# Designing a minibinder against the taxis protein CheF

An asparagine on a loop between two strands is the most distinctive residue of this site on CheF, a taxis protein from Halobacteria. Side chains from several parts of the starting design, a helical minibinder of 64 residues, converge on it. The structures and the effects described here all come from computational prediction, assessed at the interface, and none is measured.

Target sequence, possibly a single domain: MSGGEQKLADSPGKFMQVVADGRKAGGAEWQTGRFLLSNKRLIIATNEGKRTIPLSKLTSIKSRENVNEAVASVSNYLSIQFDQDVLLISPKDQESFEEKLYGAVLDQQVVLVKYPAVKGGVVQEVEWEKARLKLGEETVDLAISSGTFVEIELDDVGAVETTERTVLGEERRVVEIEHSVEEAVVQTHISGPTRVVGVLAGLVTSGREAADTDLTEEEFEVLMALYSGVSPFKIPDFVGMDVERVEEIFDDLVESGLLEEVRTRREISLQARGRNIASEVMENQ

Starting binder: MFEELETEEDFEEWFYDERYKGIWEIIIEHNDDDEAYQEVLKEFKEEQKEMLKEFREYMKEKKK

Computed backbone of the complex, before any changes:
Amino acid sequence: MSGGEQKLADSPGKFMQVVADGRKAGGAEWQTGRFLLSNKRLIIATNEGKRTIPLSKLTSIKSRENVNEAVASVSNYLSIQFDQDVLLISPKDQESFEEKLYGAVLDQQVVLVKYPAVKGGVVQEVEWEKARLKLGEETVDLAISSGTFVEIELDDVGAVETTERTVLGEERRVVEIEHSVEEAVVQTHISGPTRVVGVLAGLVTSGREAADTDLTEEEFEVLMALYSGVSPFKIPDFVGMDVERVEEIFDDLVESGLLEEVRTRREISLQARGRNIASEVMENQ
Amino acid sequence: MFEELETEEDFEEWFYDERYKGIWEIIIEHNDDDEAYQEVLKEFKEEQKEMLKEFREYMKEKKK
Repeated sequence: MSGGEQKLADSPGKFMQVVADGRKAGGAEWQTGRFLLSNKRLIIATNEGKRTIPLSKLTSIKSRENVNEAVASVSNYLSIQFDQDVLLISPKDQESFEEKLYGAVLDQQVVLVKYPAVKGGVVQEVEWEKARLKLGEETVDLAISSGTFVEIELDDVGAVETTERTVLGEERRVVEIEHSVEEAVVQTHISGPTRVVGVLAGLVTSGREAADTDLTEEEFEVLMALYSGVSPFKIPDFVGMDVERVEEIFDDLVESGLLEEVRTRREISLQARGRNIASEVMENQ
Repeated sequence: MFEELETEEDFEEWFYDERYKGIWEIIIEHNDDDEAYQEVLKEFKEEQKEMLKEFREYMKEKKK
């Protein structure tokens, strides 16, 4: 309470650690607890103790929905990346909690912006400028110090990429957002704290509609779980499918070029194409 | 007390909703190794076990 900390959300729900210290956690299971969100940290409390995640350490937040709700352990969840960890959370009222979490990380943040960095496919000669980031109802707004106001409608976002670029003499992460302004297609480049770039990339990616794809609903669910960091061995339990069906799906996705099988063991990993499809589809959910 | 609950997962969510309500400051202001905080956790853990037994007995009687 002291030090300007303010309560933003408080909800019971479920959570699961799927990646710990950069390694997939074996035997991960959904656990029940209580989520406490402030303007500084996310706390997961149980009778065994609490886990505190400073918001300054978040690098990604992505919303997920399990298609097979009747069989899956949870109907929807948030995938949260921080340090070398991935934690899944499923608050009781996830939509409300998610809105407050994005706001706690992104709203009023100062970032560097190139606008437009690309217009009609042509790289523009613009400089990095300071901007204040604001979250609207269905928009991400940038109030640039020069007085320019950029409104990015989440349902109008095209390609979204995160890359490393030289920003004011230093190599920094940049999220590159393709969107429309007055019928022209532009790219807006945004750089800032790692958490802001990562969380913003996740937000705008989830706001975009899924690309056209031939994937069945079951294949899509498996791909999304893998993208979230769920171990291939845990996929059957996570998505609520039997092992044989999941292995058939793995085989189909490898044949389609979305996954690869590691030669010495049957291991599954996403290829770049699979990551692109998963990212685009997440934006529409 | 238990009439709206159907599963043990419902019980767990209800427990964390009802029992942790109103102790926000204690949770926020203490480290896990704080002795006072650990005593609260021990009490909640014991209460959860006792209430879970009551819930299971309630569900058995209800299904008869």

The asparagine is the target's N47. Beside it, the target's strands present the small residues P12, G13, T32, G33 and A45, the hydrophobic L36 and I43, and the basic K14, R34 and K50. The binder lays helix 1 near P12 and T32, helix 2 over L36 and I43, and helix 3 against the N47 loop. Each round makes one or two swaps in the baseline, the best design so far, and is compared with it.

## Round 1: position 13

The swap is E to N at position 13, in helix 1, where the glutamate rests against the target's P12 and K92. It is predicted to be deleterious, and the baseline stays.

The variant has no reliable docked position, so its contacts cannot be read. A short, polar asparagine may cover the nonpolar ring of P12 less well than glutamate does.

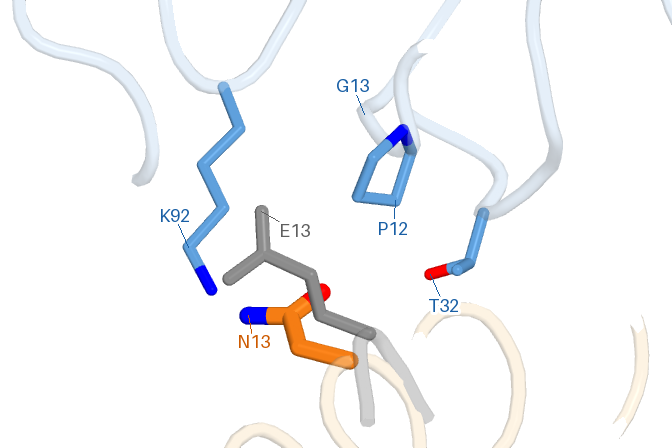
E to N at position 13 near the target's P12, G13, T32 and K92, with the old side chain in gray, the new one in orange and target residues in blue. Throughout, dashed lines are the polar contacts of just the one model drawn; the discussion ignores those that don't recur across predictions.

## Round 2: position 16

Y to F at position 16 removes a hydroxyl from helix 1. The tyrosine lies across the target's T32, G33 and T46, makes a backbone hydrogen bond with R34, and hydrogen-bonds to the backbone of N47. Predicted binding is weaker, so Y16 remains.

Again the model cannot place the binder with confidence. Phenylalanine keeps the ring but has no group to bond with the N47 backbone, a link that may help fix the binder's position at this stage.

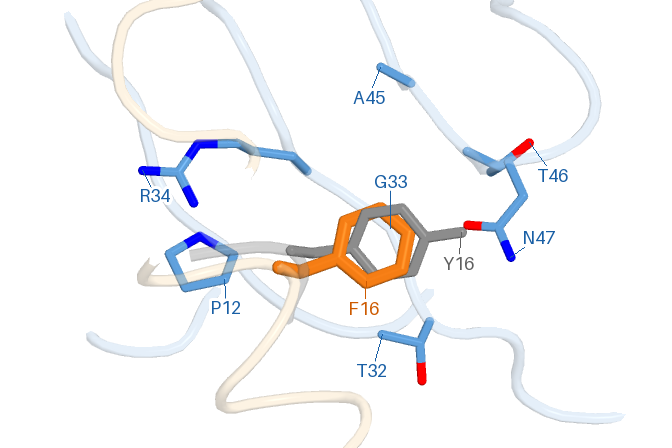
Y to F at position 16, with the target's T32, G33, R34, T46 and N47.

## Round 3: position 13

This round tries E to I at position 13, replacing the glutamate that touches the target's P12 and K92. The swap is predicted to boost binding, and I13 enters the baseline.

Isoleucine sits against P12 and G13 and gives up K92, while the binder's E9 gains contact with the target's K14. Proline and glycine form a low, uncharged patch that a branched hydrocarbon can cover. A preference for nonpolar bulk would account for both this result and the asparagine's.

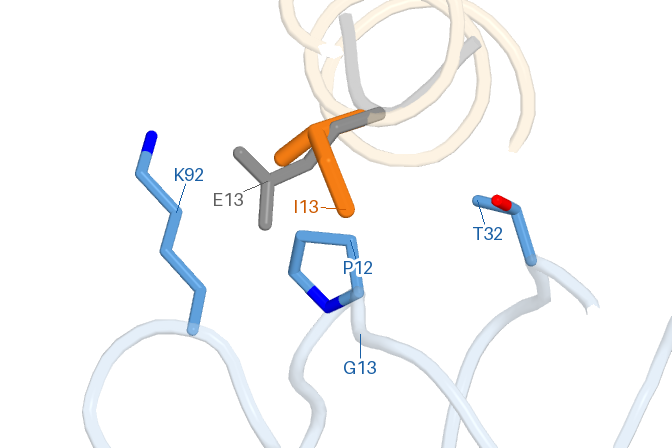
E to I at position 13, with the target's P12, G13, T32 and K92.

## Round 4: positions 12 and 16

Helix 1 receives E to K at position 12 and Y to M at position 16. E12 touches and hydrogen-bonds to the target's T32, while Y16 covers T32, G33 and T46 and bonds with R34 and N47. Predicted affinity decreases, and neither swap is kept.

No dependable binding arrangement emerges. Lysine cannot accept a hydrogen bond as glutamate does, and methionine lacks both ring and hydroxyl. Either change could be responsible, since they arrive together.

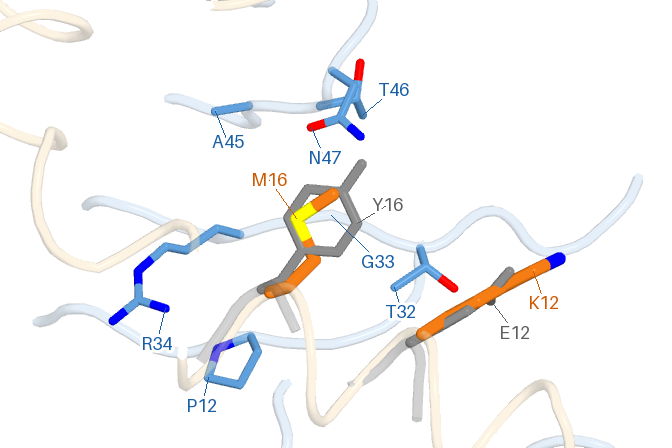
Y to M at position 16 and E to K at position 12, with the target's T32, G33, R34, T46 and N47.

## Round 5: position 27

In helix 2, the swap is I to L at position 27. The isoleucine touches the target's L36 and A45 and has a backbone hydrogen bond with K50. The change is predicted to be neutral, leaving I27 in place.

Leucine preserves these interactions and also leans on K50. The binder's Y37 gains contact with K50, while its I28 loses the target's I43. This hydrophobic patch apparently accepts either branching pattern.

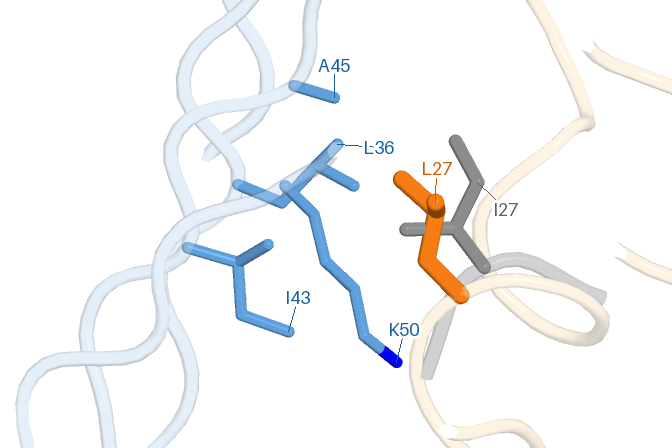
I to L at position 27, with the target's L36, I43, A45 and K50.

## Round 6: position 34

D to E at position 34 lengthens an acidic side chain in helix 3 that has no consistent contact with the target. Predicted binding is essentially unchanged, and the baseline keeps D34.

The glutamate forms a salt bridge with the target's K50, and the binder's I23 meets L36. Meanwhile the binder's I27 shifts from L36 and A45 toward I43 and K50, losing its backbone hydrogen bond with K50. The gains and losses may offset each other.

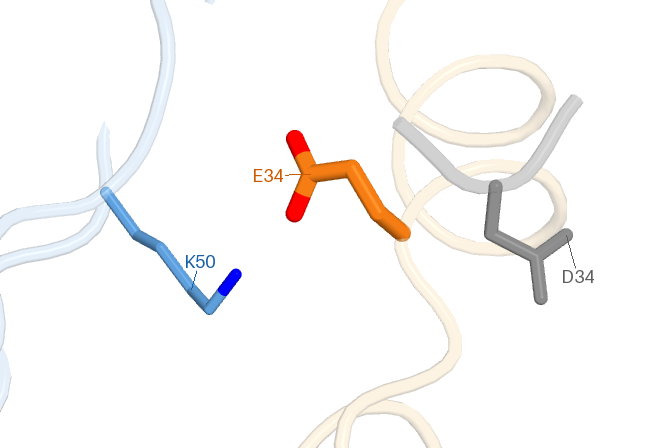
D to E at position 34, with the target's K50.

## Round 7: position 44

F to R at position 44 puts a charged side chain in helix 3, where the phenylalanine only grazes the target's N47. Predicted affinity increases by a large margin, and R44 is carried forward.

Arginine also just brushes N47, and the differences appear elsewhere. The binder's I23, W24 and I27 gain contact with the target's L36, E5 and K50, respectively. W24 loses the target's L37, I27 loses L36, and the binder's D17 loses its salt bridge with R34. These contacts do not explain so large a gain. An indirect effect on how the helices sit is possible.

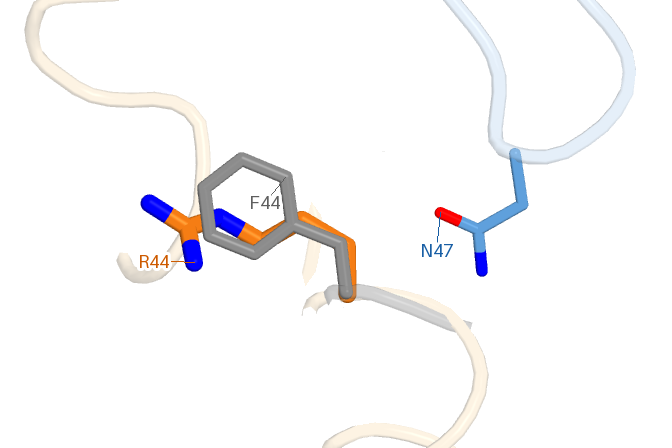
F to R at position 44, with the target's N47.

## Round 8: position 9

The swap is E to R at position 9, in helix 1. The glutamate lies against the target's K14 and forms a salt bridge with it. This is predicted to diminish binding, so E9 stays.

Arginine still touches K14, but now places one positive charge beside another. The binder's Y37 also loses its hydrogen bond to the backbone of the target's T46. Trading attraction for repulsion is the likeliest cause.

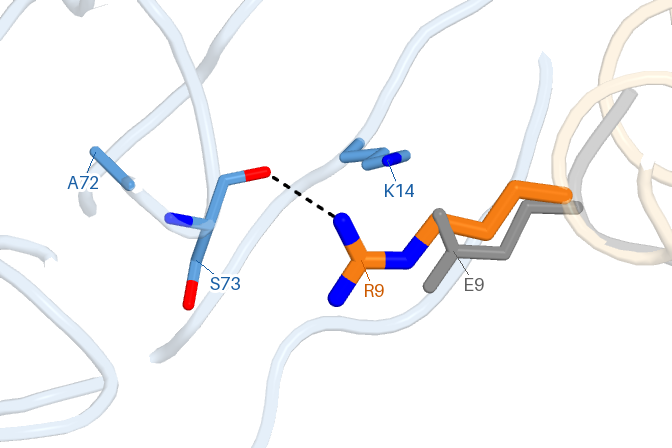
E to R at position 9, with the target's K14, A72 and S73.

## Round 9: positions 17 and 41

This round pairs D to E at position 17, in helix 1, with L to V at position 41, in helix 3. D17 touches the target's P12, makes a backbone hydrogen bond with R34 and forms a salt bridge with K92. L41 rests against N47. Predicted binding is stronger, and both swaps join the baseline.

The new residues keep the same partners, so the contacts offer no explanation. A longer acid might reach K92 more comfortably, or a smaller hydrophobe might fit better beside N47, but neither swap is tested alone.

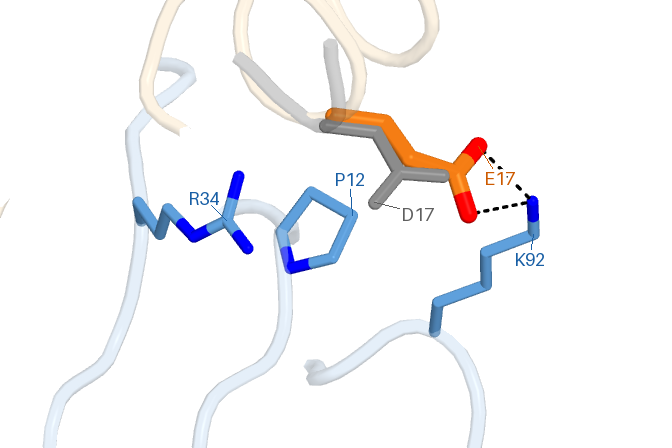
D to E at position 17, with the target's P12, R34 and K92.

## Round 10: positions 16 and 17

Y to F at position 16 is combined with E to D at position 17. Y16 covers the target's T32, G33 and T46 and bonds with R34 and N47, while E17 engages P12, R34 and K92. The pair is predicted to be neutral, and the baseline retains Y16 and E17.

Phenylalanine keeps the ring contacts and the backbone bond with R34, and touches N47 without hydrogen-bonding to it. Aspartate keeps glutamate's partners, although the binder's Y20 loses a backbone hydrogen bond with R34. The same Y to F swap is predicted to be deleterious in round 2, so the hydroxyl's value seems to depend on context. The swaps adopted since then may make it dispensable.

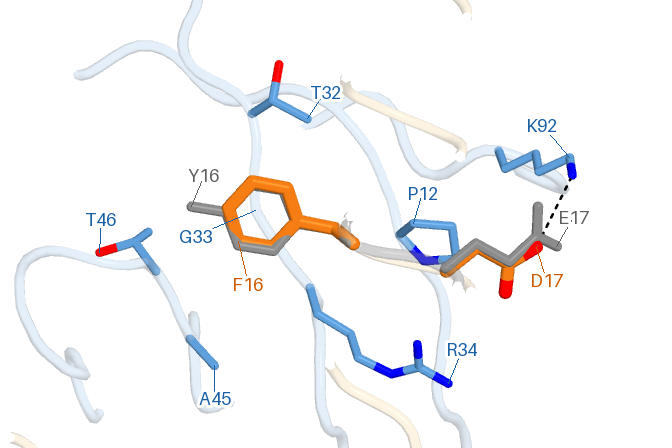
Y to F at position 16 and E to D at position 17, with the target's P12, T32, G33, R34, T46 and K92.

## Round 11: positions 6 and 54

The swaps are E to K at position 6, in a loop, and E to Q at position 54, in helix 3. Neither glutamate has a lasting contact with the target. Predicted affinity holds level, and neither swap is adopted.

The new side chains also stay clear of the target, which probably explains why this shift in charge matters so little.

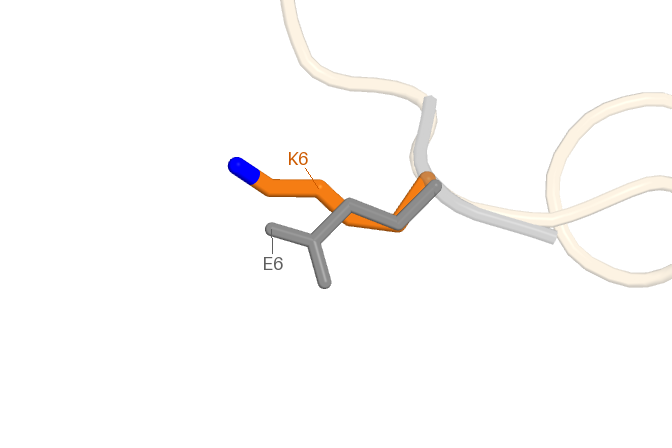
E to K at position 6, with no target residue near enough to be drawn.

## Round 12: position 9

E to D at position 9 shortens the acid that touches and pairs with the target's K14. The swap is predicted to be neutral, and E9 remains.

Aspartate maintains the contact and the salt bridge. Together with round 8, this suggests that the sign of the charge matters more here than the length of the side chain.

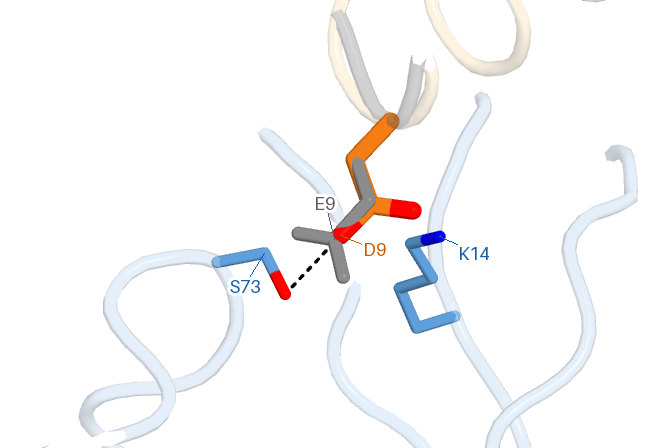
E to D at position 9, with the target's K14 and S73.

## Round 13: position 48

In helix 3, Q to M at position 48 replaces a glutamine that hydrogen-bonds to the target's N47. Predicted binding is about the same, so the baseline keeps Q48.

Methionine makes only glancing contact with N47, while the binder's Y16 gains contact there. The lost hydrogen bond may be worth little because other binder residues still hold N47.

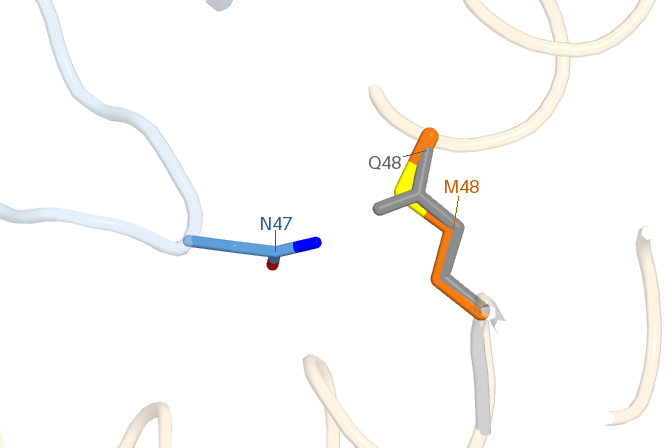
Q to M at position 48, with the target's N47.

## Round 14: positions 34 and 48

D to E at position 34 comes together with Q to M at position 48. In the present baseline, D34 forms a salt bridge with the target's K50, and Q48 hydrogen-bonds to N47. The combination is predicted to be neutral and is not carried forward.

Glutamate preserves the salt bridge, methionine skims N47, and the binder's Y16 again moves against N47. Either acid seems able to serve K50, and the result agrees with the separate tests of these swaps.

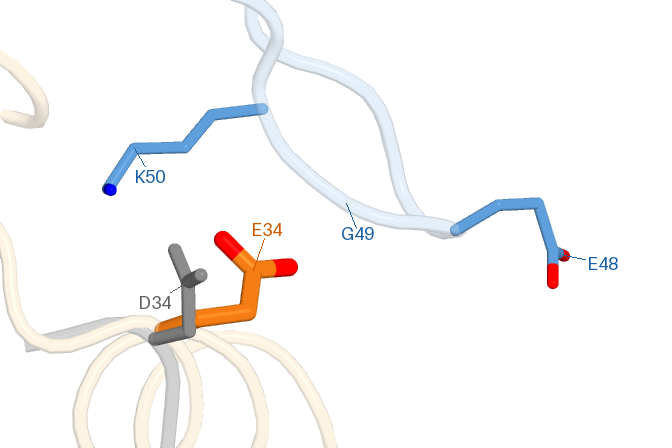
D to E at position 34, with the target's E48, G49 and K50.

## Round 15: position 38

The swap is Q to R at position 38, in helix 3, where glutamine hydrogen-bonds to the backbone of the target's E48. Predicted affinity shows no clear change, and Q38 stays.

Arginine loses that bond and only brushes E48, forming no salt bridge despite their opposite charges. The glutamine's bond is probably a minor contributor.

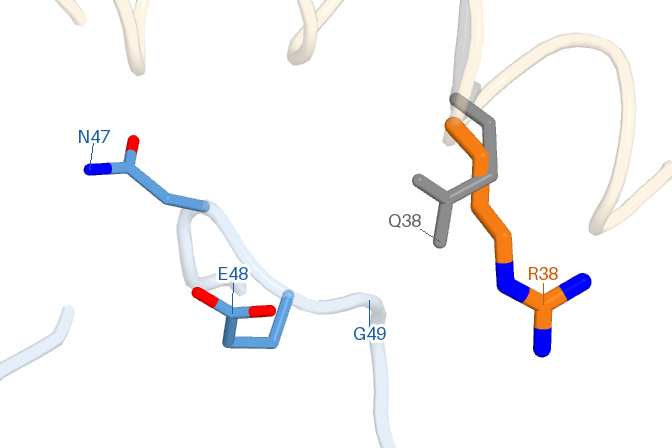
Q to R at position 38, with the target's N47, E48 and G49.

## Round 16: position 62

K to R at position 62 changes a residue near the end of helix 3 that has no regular contact with the target. The swap is predicted to be neutral, and K62 remains.

Arginine keeps the charge and likewise stays away from the target, so little effect is to be expected.

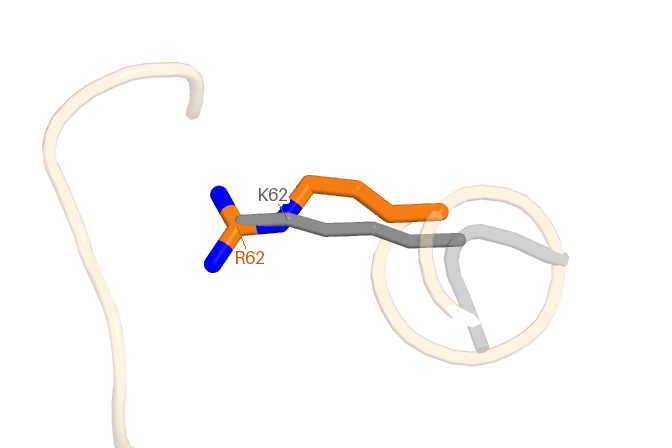
K to R at position 62, with no target residue close enough to be drawn.

## The final design

The best design is the baseline established in round 9. It carries E to I at position 13, D to E at position 17, L to V at position 41 and F to R at position 44. Its interface is modelled with confidence, and its predicted binding is much stronger than that of the starting design.

Final binder: MFEELETEEDFEIWFYEERYKGIWEIIIEHNDDDEAYQEVVKERKEEQKEMLKEFREYMKEKKK

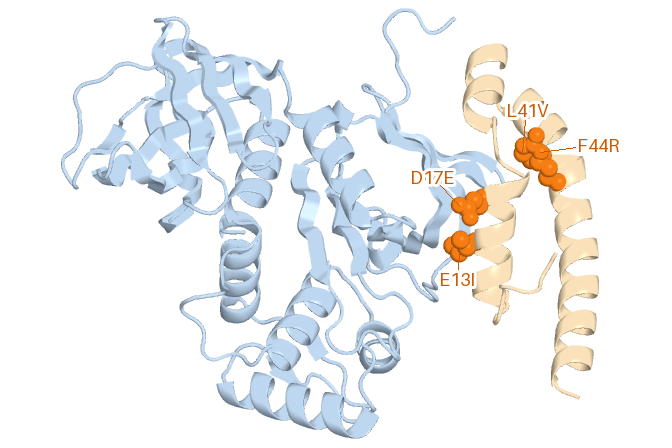
The whole final complex, with the target in pale blue, the binder in pale orange and the side chains that differ from the start as orange spheres.

## What this target wants from a binder

Along helix 1, the predictions favor an acid of either length at position 9, facing the target's K14, and a hydrophobe such as isoleucine at position 13, over P12, G13 and T32. Position 16 suits an aromatic ring across T32, G33 and T46, with tyrosine the safer choice. The binder's E12 bonds to T32, and an acid at position 17 pairs with K92.

Around the target's N47 loop, the binder's Y20 and Y37 hydrogen-bond to exposed backbone, V41 rests against N47, and K45 pairs with E48. In helix 2, I23, W24 and I27 cover the target's L36 and I43, and leucine is tolerated at position 27. The binder's D32 and D34 meet the target's R41 and K50, respectively. Of these residues, Y20, I23, W24, D32, Y37 and K45 are never swapped, so their importance is inferred from the structure alone.

The predictions strongly favor arginine over phenylalanine at position 44, and they favor E17 and V41 as a pair, although direct contacts explain neither gain. They disfavor a positive charge at position 9, asparagine at position 13, and the combination of K12 with M16. The swaps tried at positions 34, 38 and 48, and away from the interface at positions 6, 54 and 62, leave predicted binding much as it is.